Q: The target is a SMODS and SLOG-associating 2TM effector domain-containing protein from Gammaproteobacteria.

Target sequence: MYQTRYWNLLKELKAQVAYLHGYAARDELYDKAVNIFLGLTSSVSIAGWAIWTEYQLVWACIIAASQVVTAIKPFFPFNQRLKVVSELNNHIQSIFLETERGWFKVSEGQLSEEEIHNETVKLKDRVLSAERATLNGVILPRKLDLKKSSEASADEYFTINYLS

Starting minibinder: GKEKIIFKIKFLKFLLPFLKFIRKIVEDALDDIYYKSDYDDDDYEDDEEIYENLIIIARALLDIAEFIAKEFLEELKEEREEEE

Structure prediction before any mutation:
């Protein structure tokens, strides 16, 4: 019973590591892509295409969109959220490795049910502390596609490393 | 001539996927705002509404630009094929 709870925590931590990694990678990509877009729309090369009078409506729409994006870019969450998520993931990775190391003792029967419970609570307490210290009230919108892929990645990890 | 048409086609073929990707980013930012408003109930109102409206405008402008650019690309492809 408590051995199963410890194992479930181990699986959840691996899925969380994969989820936060994907979250940070996508936010980084989004931040870079927006910056490239704004750089291109402000380029003299793009202004040269504006003399293309037959298609000036396309250029006007792109430039107008870039001006709106410039005005709202400070409110995009990607760059600041990237840093927060990356820092949290570093902590969760460390906790995952410690949890995986402890699984040896749990699976070998070296710990009583009380000792397994205490270790599980200790590790959960460290996760909560890492979240409080890193997130500091920041809301992370749930990304369903990343959740599904992260759970699949975690399942694959445990199938490869523990099923045989 | 033909070189000018081919260059326009290459430029639009590069531009269209990039505009689609920027639109997706803007849409994901809007989804994040909707996620937050579902959780917080009604304690933020004025600033986030303005931000949401600006994102919607940016999305609409990108949609218009993409639609018109697609039409130009198809027209240029037909013009190139007629000149074989």
């Amino acid at each position: 019973m408590y051995q199963t709870r410890y194992w479930n925590l181990l699986k959840e931590l691996k899925a969380q590591v994969a989820y936060l990694h994907g979250y940070a990678a996508r936010d980084e990509l989004y931040d870079k892509a927006v910056n490239i877009f704004l750089g291109l729309t402000s380029s003299v090369s793009i202004a040269g295409w504006a003399i293309w009078t037959e298609y000036q409506l396309v250029w006007a729409c792109i430039i107008a969109a870039s001006q709106v994006v410039t005005a709202i870019k400070p409110f995009f969450p990607f760059n600041q959220r990237l840093k927060v998520v990356s820092e949290l993931n570093n902590h969760i990775q460390s906790i995952f490795l410690e949890t995986e190391r402890g699984w040896f003792k749990v699976s070998e029967g070296q710990l009583s049910e009380e000792e397994i419970h205490n270790e599980t609570v200790k590790l959960k307490d460290r996760v909560l502390s890492a979240e409080r210290a890193t997130l500091n009230g920041v809301i992370l919108p749930r990304k369903l596609d990343l959740k599904k892929s992260s759970e699949a990645s975690a399942d694959e990890y445990f199938t490869i490393n523990y099923l045989s | 001539g033909k070189e000018k048409i081919i260059f326009k086609i290459k430029f639009l073929k590069f531009l269209l996927p990039f505009l689609k990707f920027i639109r997706k980013i803007v849409e994901d930012a809007l989804d994040d705002i909707y996620y937050k408003s579902d959780y917080d109930d009604d304690d933020y109102e004025d600033d986030e509404e303005i931000y949401e409206n600006l994102i919607i405008i940016a999305r609409a402008l990108l949609d218009i630009a993409e639609f018109i650019a697609k039409e130009f690309l198809e027209e240029l492809k037909e013009e190139r094929e007629e000149e074989e």

A: All structures and binding effects here are computed, not measured.

Q: What does Ile25→Asn do to the binder?

A: It is expected to reduce affinity sharply. Ile25, in the first helix, packs against the target's Tyr30, Val34 and Phe78. The mutant has no reliable pose, probably because a polar amide suits this greasy patch poorly.

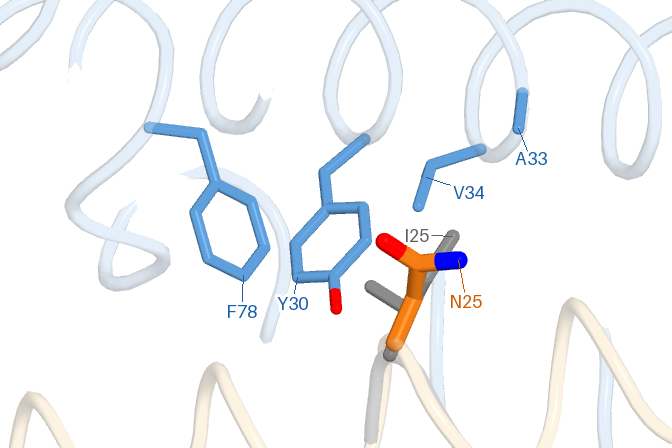
Ile25→Asn overlaid on the earlier pose near target Tyr30, Val34 and Phe78, with the old side chain gray, the new orange and target residues blue. Each close-up shows one of several predicted models, with close polar atoms joined by dashes; only those that persist from model to model count as bonds in the text.

Q: And Ile25→Glu?

A: This is a far poorer predicted binder, again without a dependable pose. Burying a charge in that patch is likely costly.

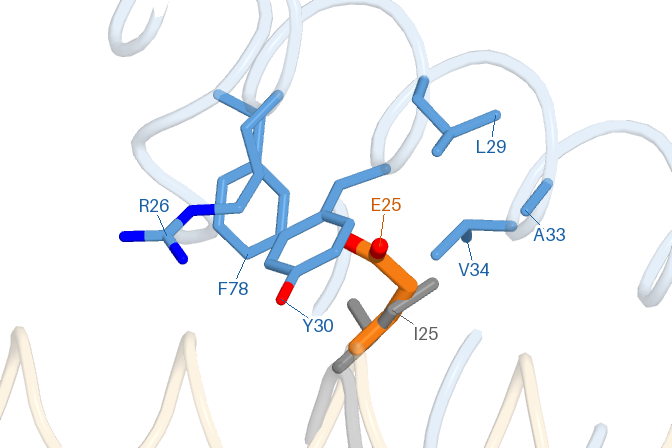
Ile25→Glu overlaid on the earlier pose near target Tyr30, Val34 and Phe78.

Q: What about Phe11→Leu/Phe21→Glu?

A: The pair is predicted to destabilize the complex greatly. Phe11 rests on target Trp59, and Phe21 on target Leu29, Tyr30 and Ala33. The mutant's placement is uncertain, and losing either ring could be responsible.

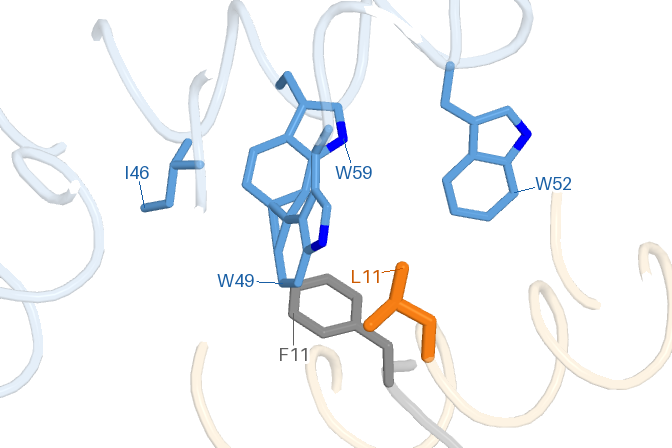
Phe11→Leu near target Trp52 and Trp59.

Q: How does Leu76→Ile fare?

A: Predicted affinity is essentially unchanged. Leu76, in the second helix, only grazes target Tyr55, and isoleucine makes no lasting contact, so little seems at stake.

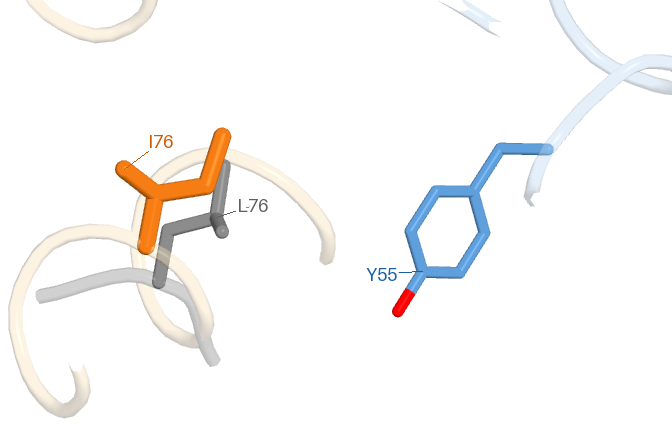
Leu76→Ile near target Tyr55.

Q: What follows from Ile22→Leu/Phe72→Met?

A: Affinity is expected to fall. Binder Ile22 packs on target Ala33 and Phe37, and Phe72 on target Tyr55 and Val58. Both replacements are hydrophobic, yet no trustworthy pose emerges, so shape may matter at one site or both.

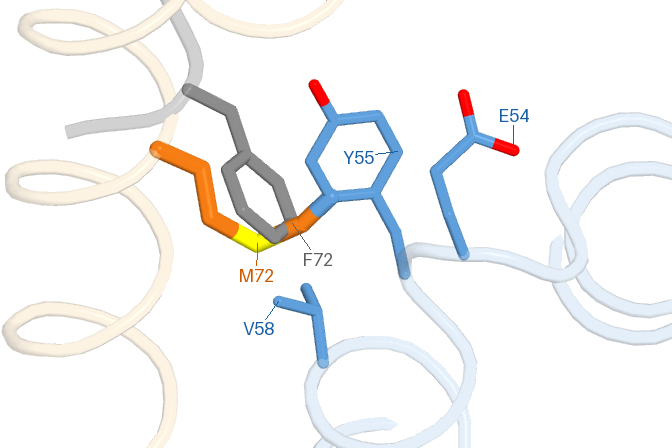
Phe72→Met near target Tyr55 and Val58.

Q: And Asp32→Gly/Tyr51→Arg?

A: This mutant is a much poorer predicted binder. Asp32 forms salt bridges with target Arg81 and Lys143, while Tyr51 lies against target Phe75. The pose becomes uncertain; glycine cannot pair with those charges, and arginine may suit the aromatic neighbor less well.

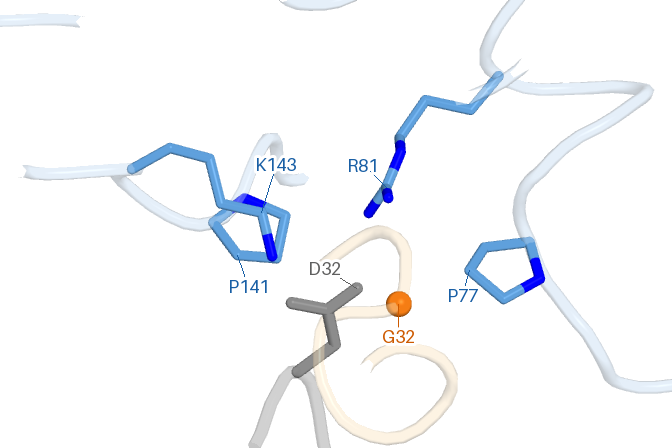
Asp32→Gly overlaid on the earlier pose near target Arg81, Pro141 and Lys143.

Q: What does Phe7→Met/Leu61→Ile do?

A: It leaves predicted affinity about level. Phe7 only brushes target Trp49, and methionine finds no steady partner. Ile61 keeps leucine's contacts with target Ala64 and Ala65 and adds Val68, but binder Ile55 loses target Ile72, so gains and losses may cancel.

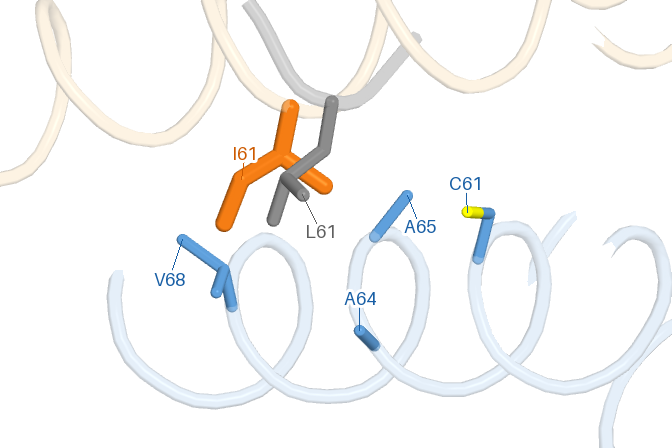
Leu61→Ile near target Ala64, Ala65 and Val68.

Q: And Leu61→Tyr/Ile68→Leu?

A: This is expected to enhance affinity and becomes the current lead. Tyr61 covers target Ala64, Ala65 and Val68, whose small side chains plausibly leave room for a ring. Binder Leu68 keeps target Leu57 but loses Val58, and binder Lys24 gains a hydrogen bond to target Tyr30. That bond and the Val68 contact also appear in the previous mutant, so they alone don't explain the gain.

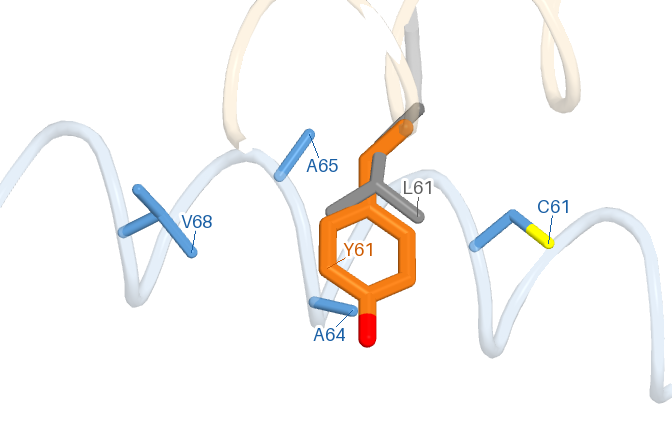
Leu61→Tyr near target Cys61, Ala64, Ala65 and Val68.

Q: What about Lys24→Leu/Ala65→Lys?

A: Strong destabilization of the complex is predicted, with no reliable pose. Leucine cannot make Lys24's hydrogen bond to target Tyr30. Binder Ala65 lightly touches target Val58, Cys61 and Ile62, where a long, charged lysine may not fit.

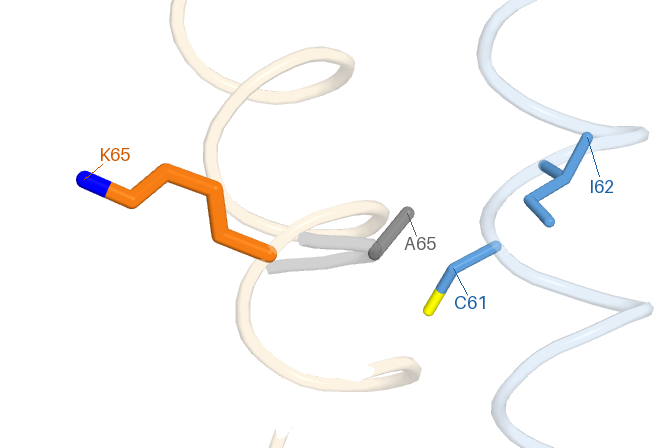
Ala65→Lys overlaid on the earlier pose near target Cys61 and Ile62.

Q: How does Leu15→Phe/Phe18→Met compare?

A: Predicted binding matches the current lead's. Leu15 skims target Ile62, whereas Phe15 packs on it, Phe37 and Thr41. Met18 retains target Phe37 and adds Leu40. However, binder Leu19 loses target Ile62, suggesting that packing is merely redistributed.

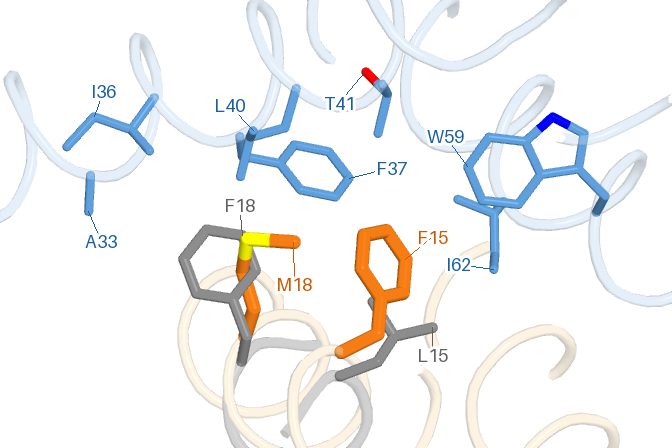
Leu15→Phe/Phe18→Met near target Phe37, Leu40, Thr41 and Ile62.

Q: What does Phe72→Thr do?

A: It is expected to reduce affinity. In the current lead, Phe72 contacts target Trp52 and Tyr55. Threonine keeps only Tyr55 and offers it a small, partly polar surface.

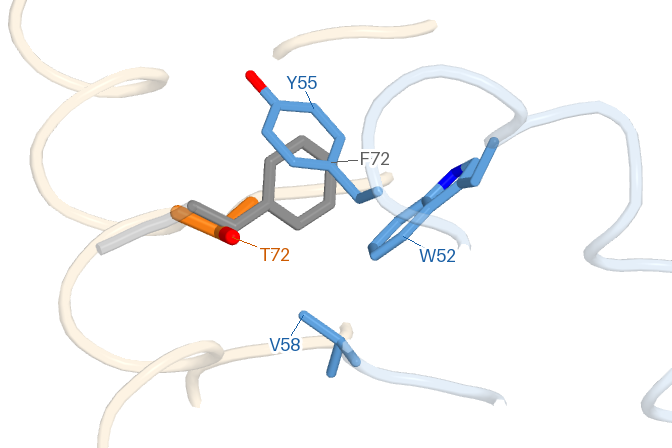
Phe72→Thr near target Trp52, Tyr55 and Val58.

Q: And Phe72→Ile?

A: This better predicted binder takes over as the current lead. Isoleucine also keeps only target Tyr55, so losing Trp52 cannot by itself explain threonine's result. A branched, fully nonpolar side chain may simply fit best. Binder Tyr61 also gains target Cys61.

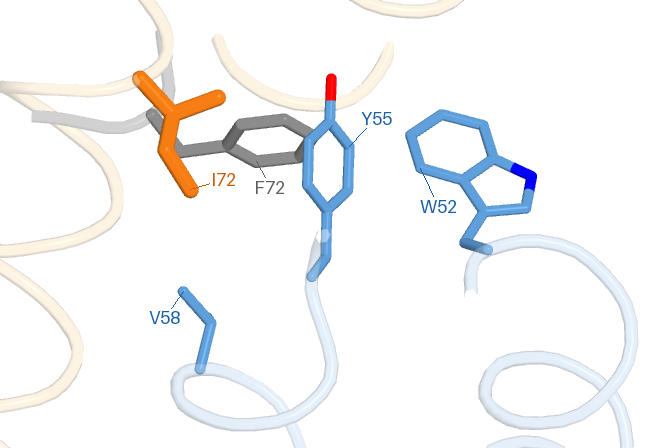
Phe72→Ile near target Trp52, Tyr55 and Val58.

Q: What about Leu12→Ile/Tyr61→Trp?

A: Together they are predicted to destabilize the complex. Ile12 reaches target Trp52, where leucine has no steady contact, and Trp61 keeps tyrosine's target partners, Cys61, Ala64 and Ala65. The contacts don't explain the decline, though tryptophan may be too bulky.

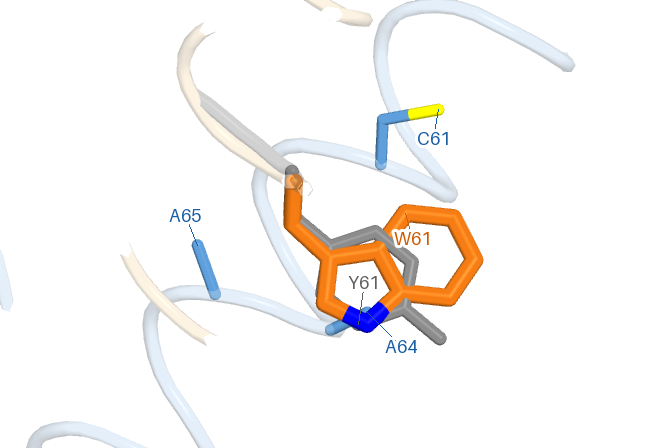
Tyr61→Trp near target Cys61, Ala64 and Ala65.

Q: And Lys36→Leu/Leu54→Gly?

A: Affinity is expected to rise greatly, making this the current lead. Lys36 hardly reaches target Ile139, whereas leucine packs on that loop's nonpolar Ile139 and Pro141. Gly54 gives up most of leucine's contact with target Val68 and Ile72, while binder Ile57 gains Val68, perhaps as the helix settles closer. Neither change can be credited alone.

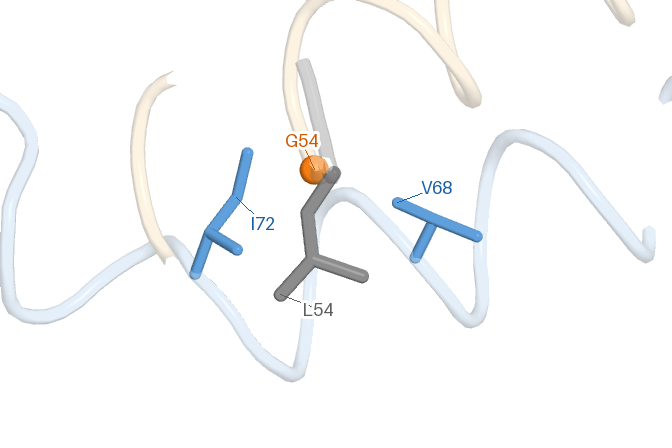
Leu54→Gly near target Val68 and Ile72.

Q: What does Leu12→Met/Asp28→Ser do?

A: Predicted affinity hardly moves. Position 12 has no steady contact either way. Ser28 loses aspartate's hydrogen bond to target Tyr30, while binder Tyr51 gains one to target Phe75's backbone, possibly compensating.

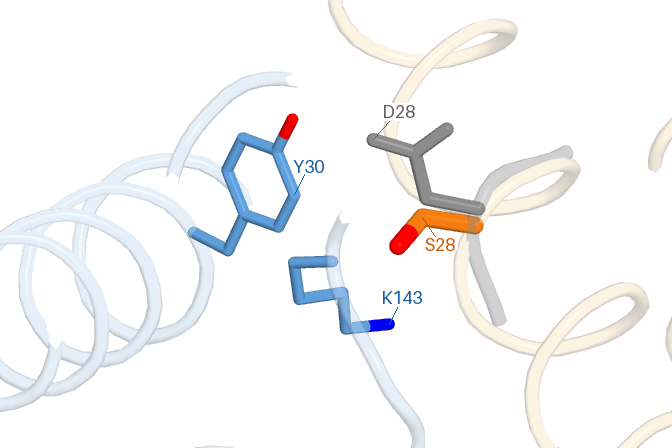
Asp28→Ser near target Tyr30 and Lys143.

Q: How about Leu36→Lys/Ala58→His?

A: The mutant is a poorer predicted binder. Lysine gives up leucine's packing on target Ile139 and Pro141. His58 keeps alanine's contact with target Val68 and hydrogen-bonds to target Ala65's backbone. The result fits a benefit from Leu36, though crowding by histidine could contribute.

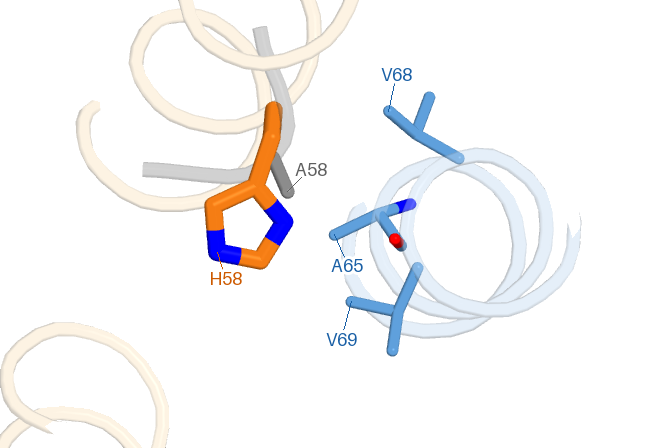
Ala58→His near target Ala65, Val68 and Val69.

Q: And Val26→Leu/Tyr51→Val?

A: The complex is predicted to be about as stable. Tyr51 spans target Ile72, Phe75 and Phe76, and valine retains only Phe75. Leu26, unlike Val26, reaches target Phe76, which may fill the gap.

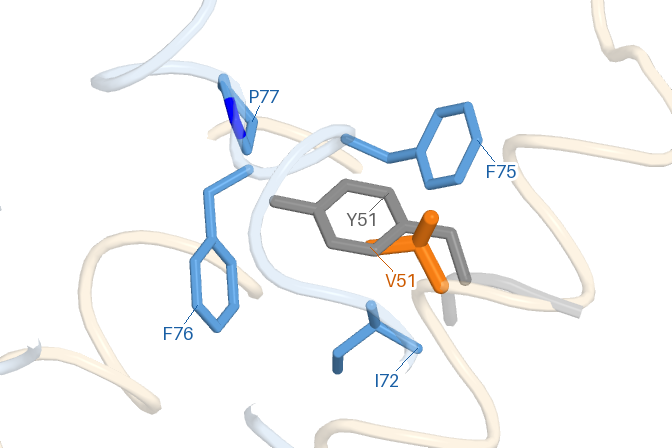
Tyr51→Val near target Ile72, Phe75 and Phe76.

Q: Which design is best overall?

A: The one carrying Lys36→Leu/Leu54→Gly/Leu61→Tyr/Ile68→Leu/Phe72→Ile, a far better predicted binder than the start, with a confidently modelled interface.

Final sequence: GKEKIIFKIKFLKFLLPFLKFIRKIVEDALDDIYYLSDYDDDDYEDDEEIYENGIIIARAYLDIAEFLAKEILEELKEEREEEE

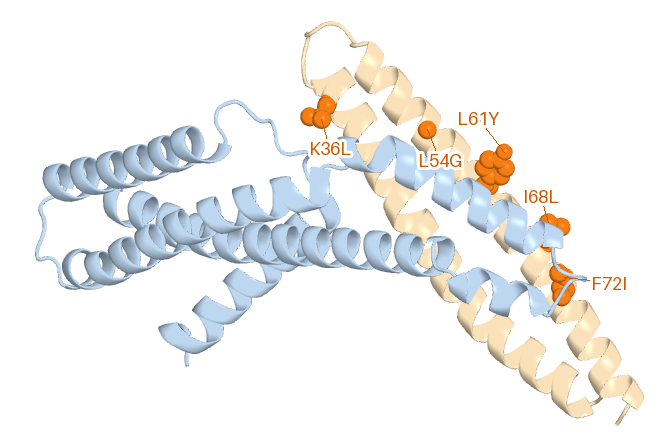
The final complex, with the target pale blue, the binder pale orange and changed side chains as orange spheres.

Q: What does this target want from a binder?

A: The predictions favor two helices with a largely hydrophobic face. On the first, binder Ile25 needs to stay nonpolar against target Tyr30, Val34 and Phe78, supported by Phe11, Phe21 and Ile22. Binder Asp32 complements target Arg81 and Lys143, Lys24 hydrogen-bonds to target Tyr30, and Leu36 covers target Ile139 and Pro141.

On the second helix, they favor Tyr61 over the target's alanines, Ile72 against target Tyr55, Leu68 against target Leu57, and small residues at binder positions 54, 58 and 65. Apart from positions 25 and 72, these preferences rest on paired changes.

They disfavor asparagine or glutamate at 25, threonine at 72 and, less certainly, new charges or excess bulk within the hydrophobic face. Extra contacts alone do not reliably improve predicted affinity.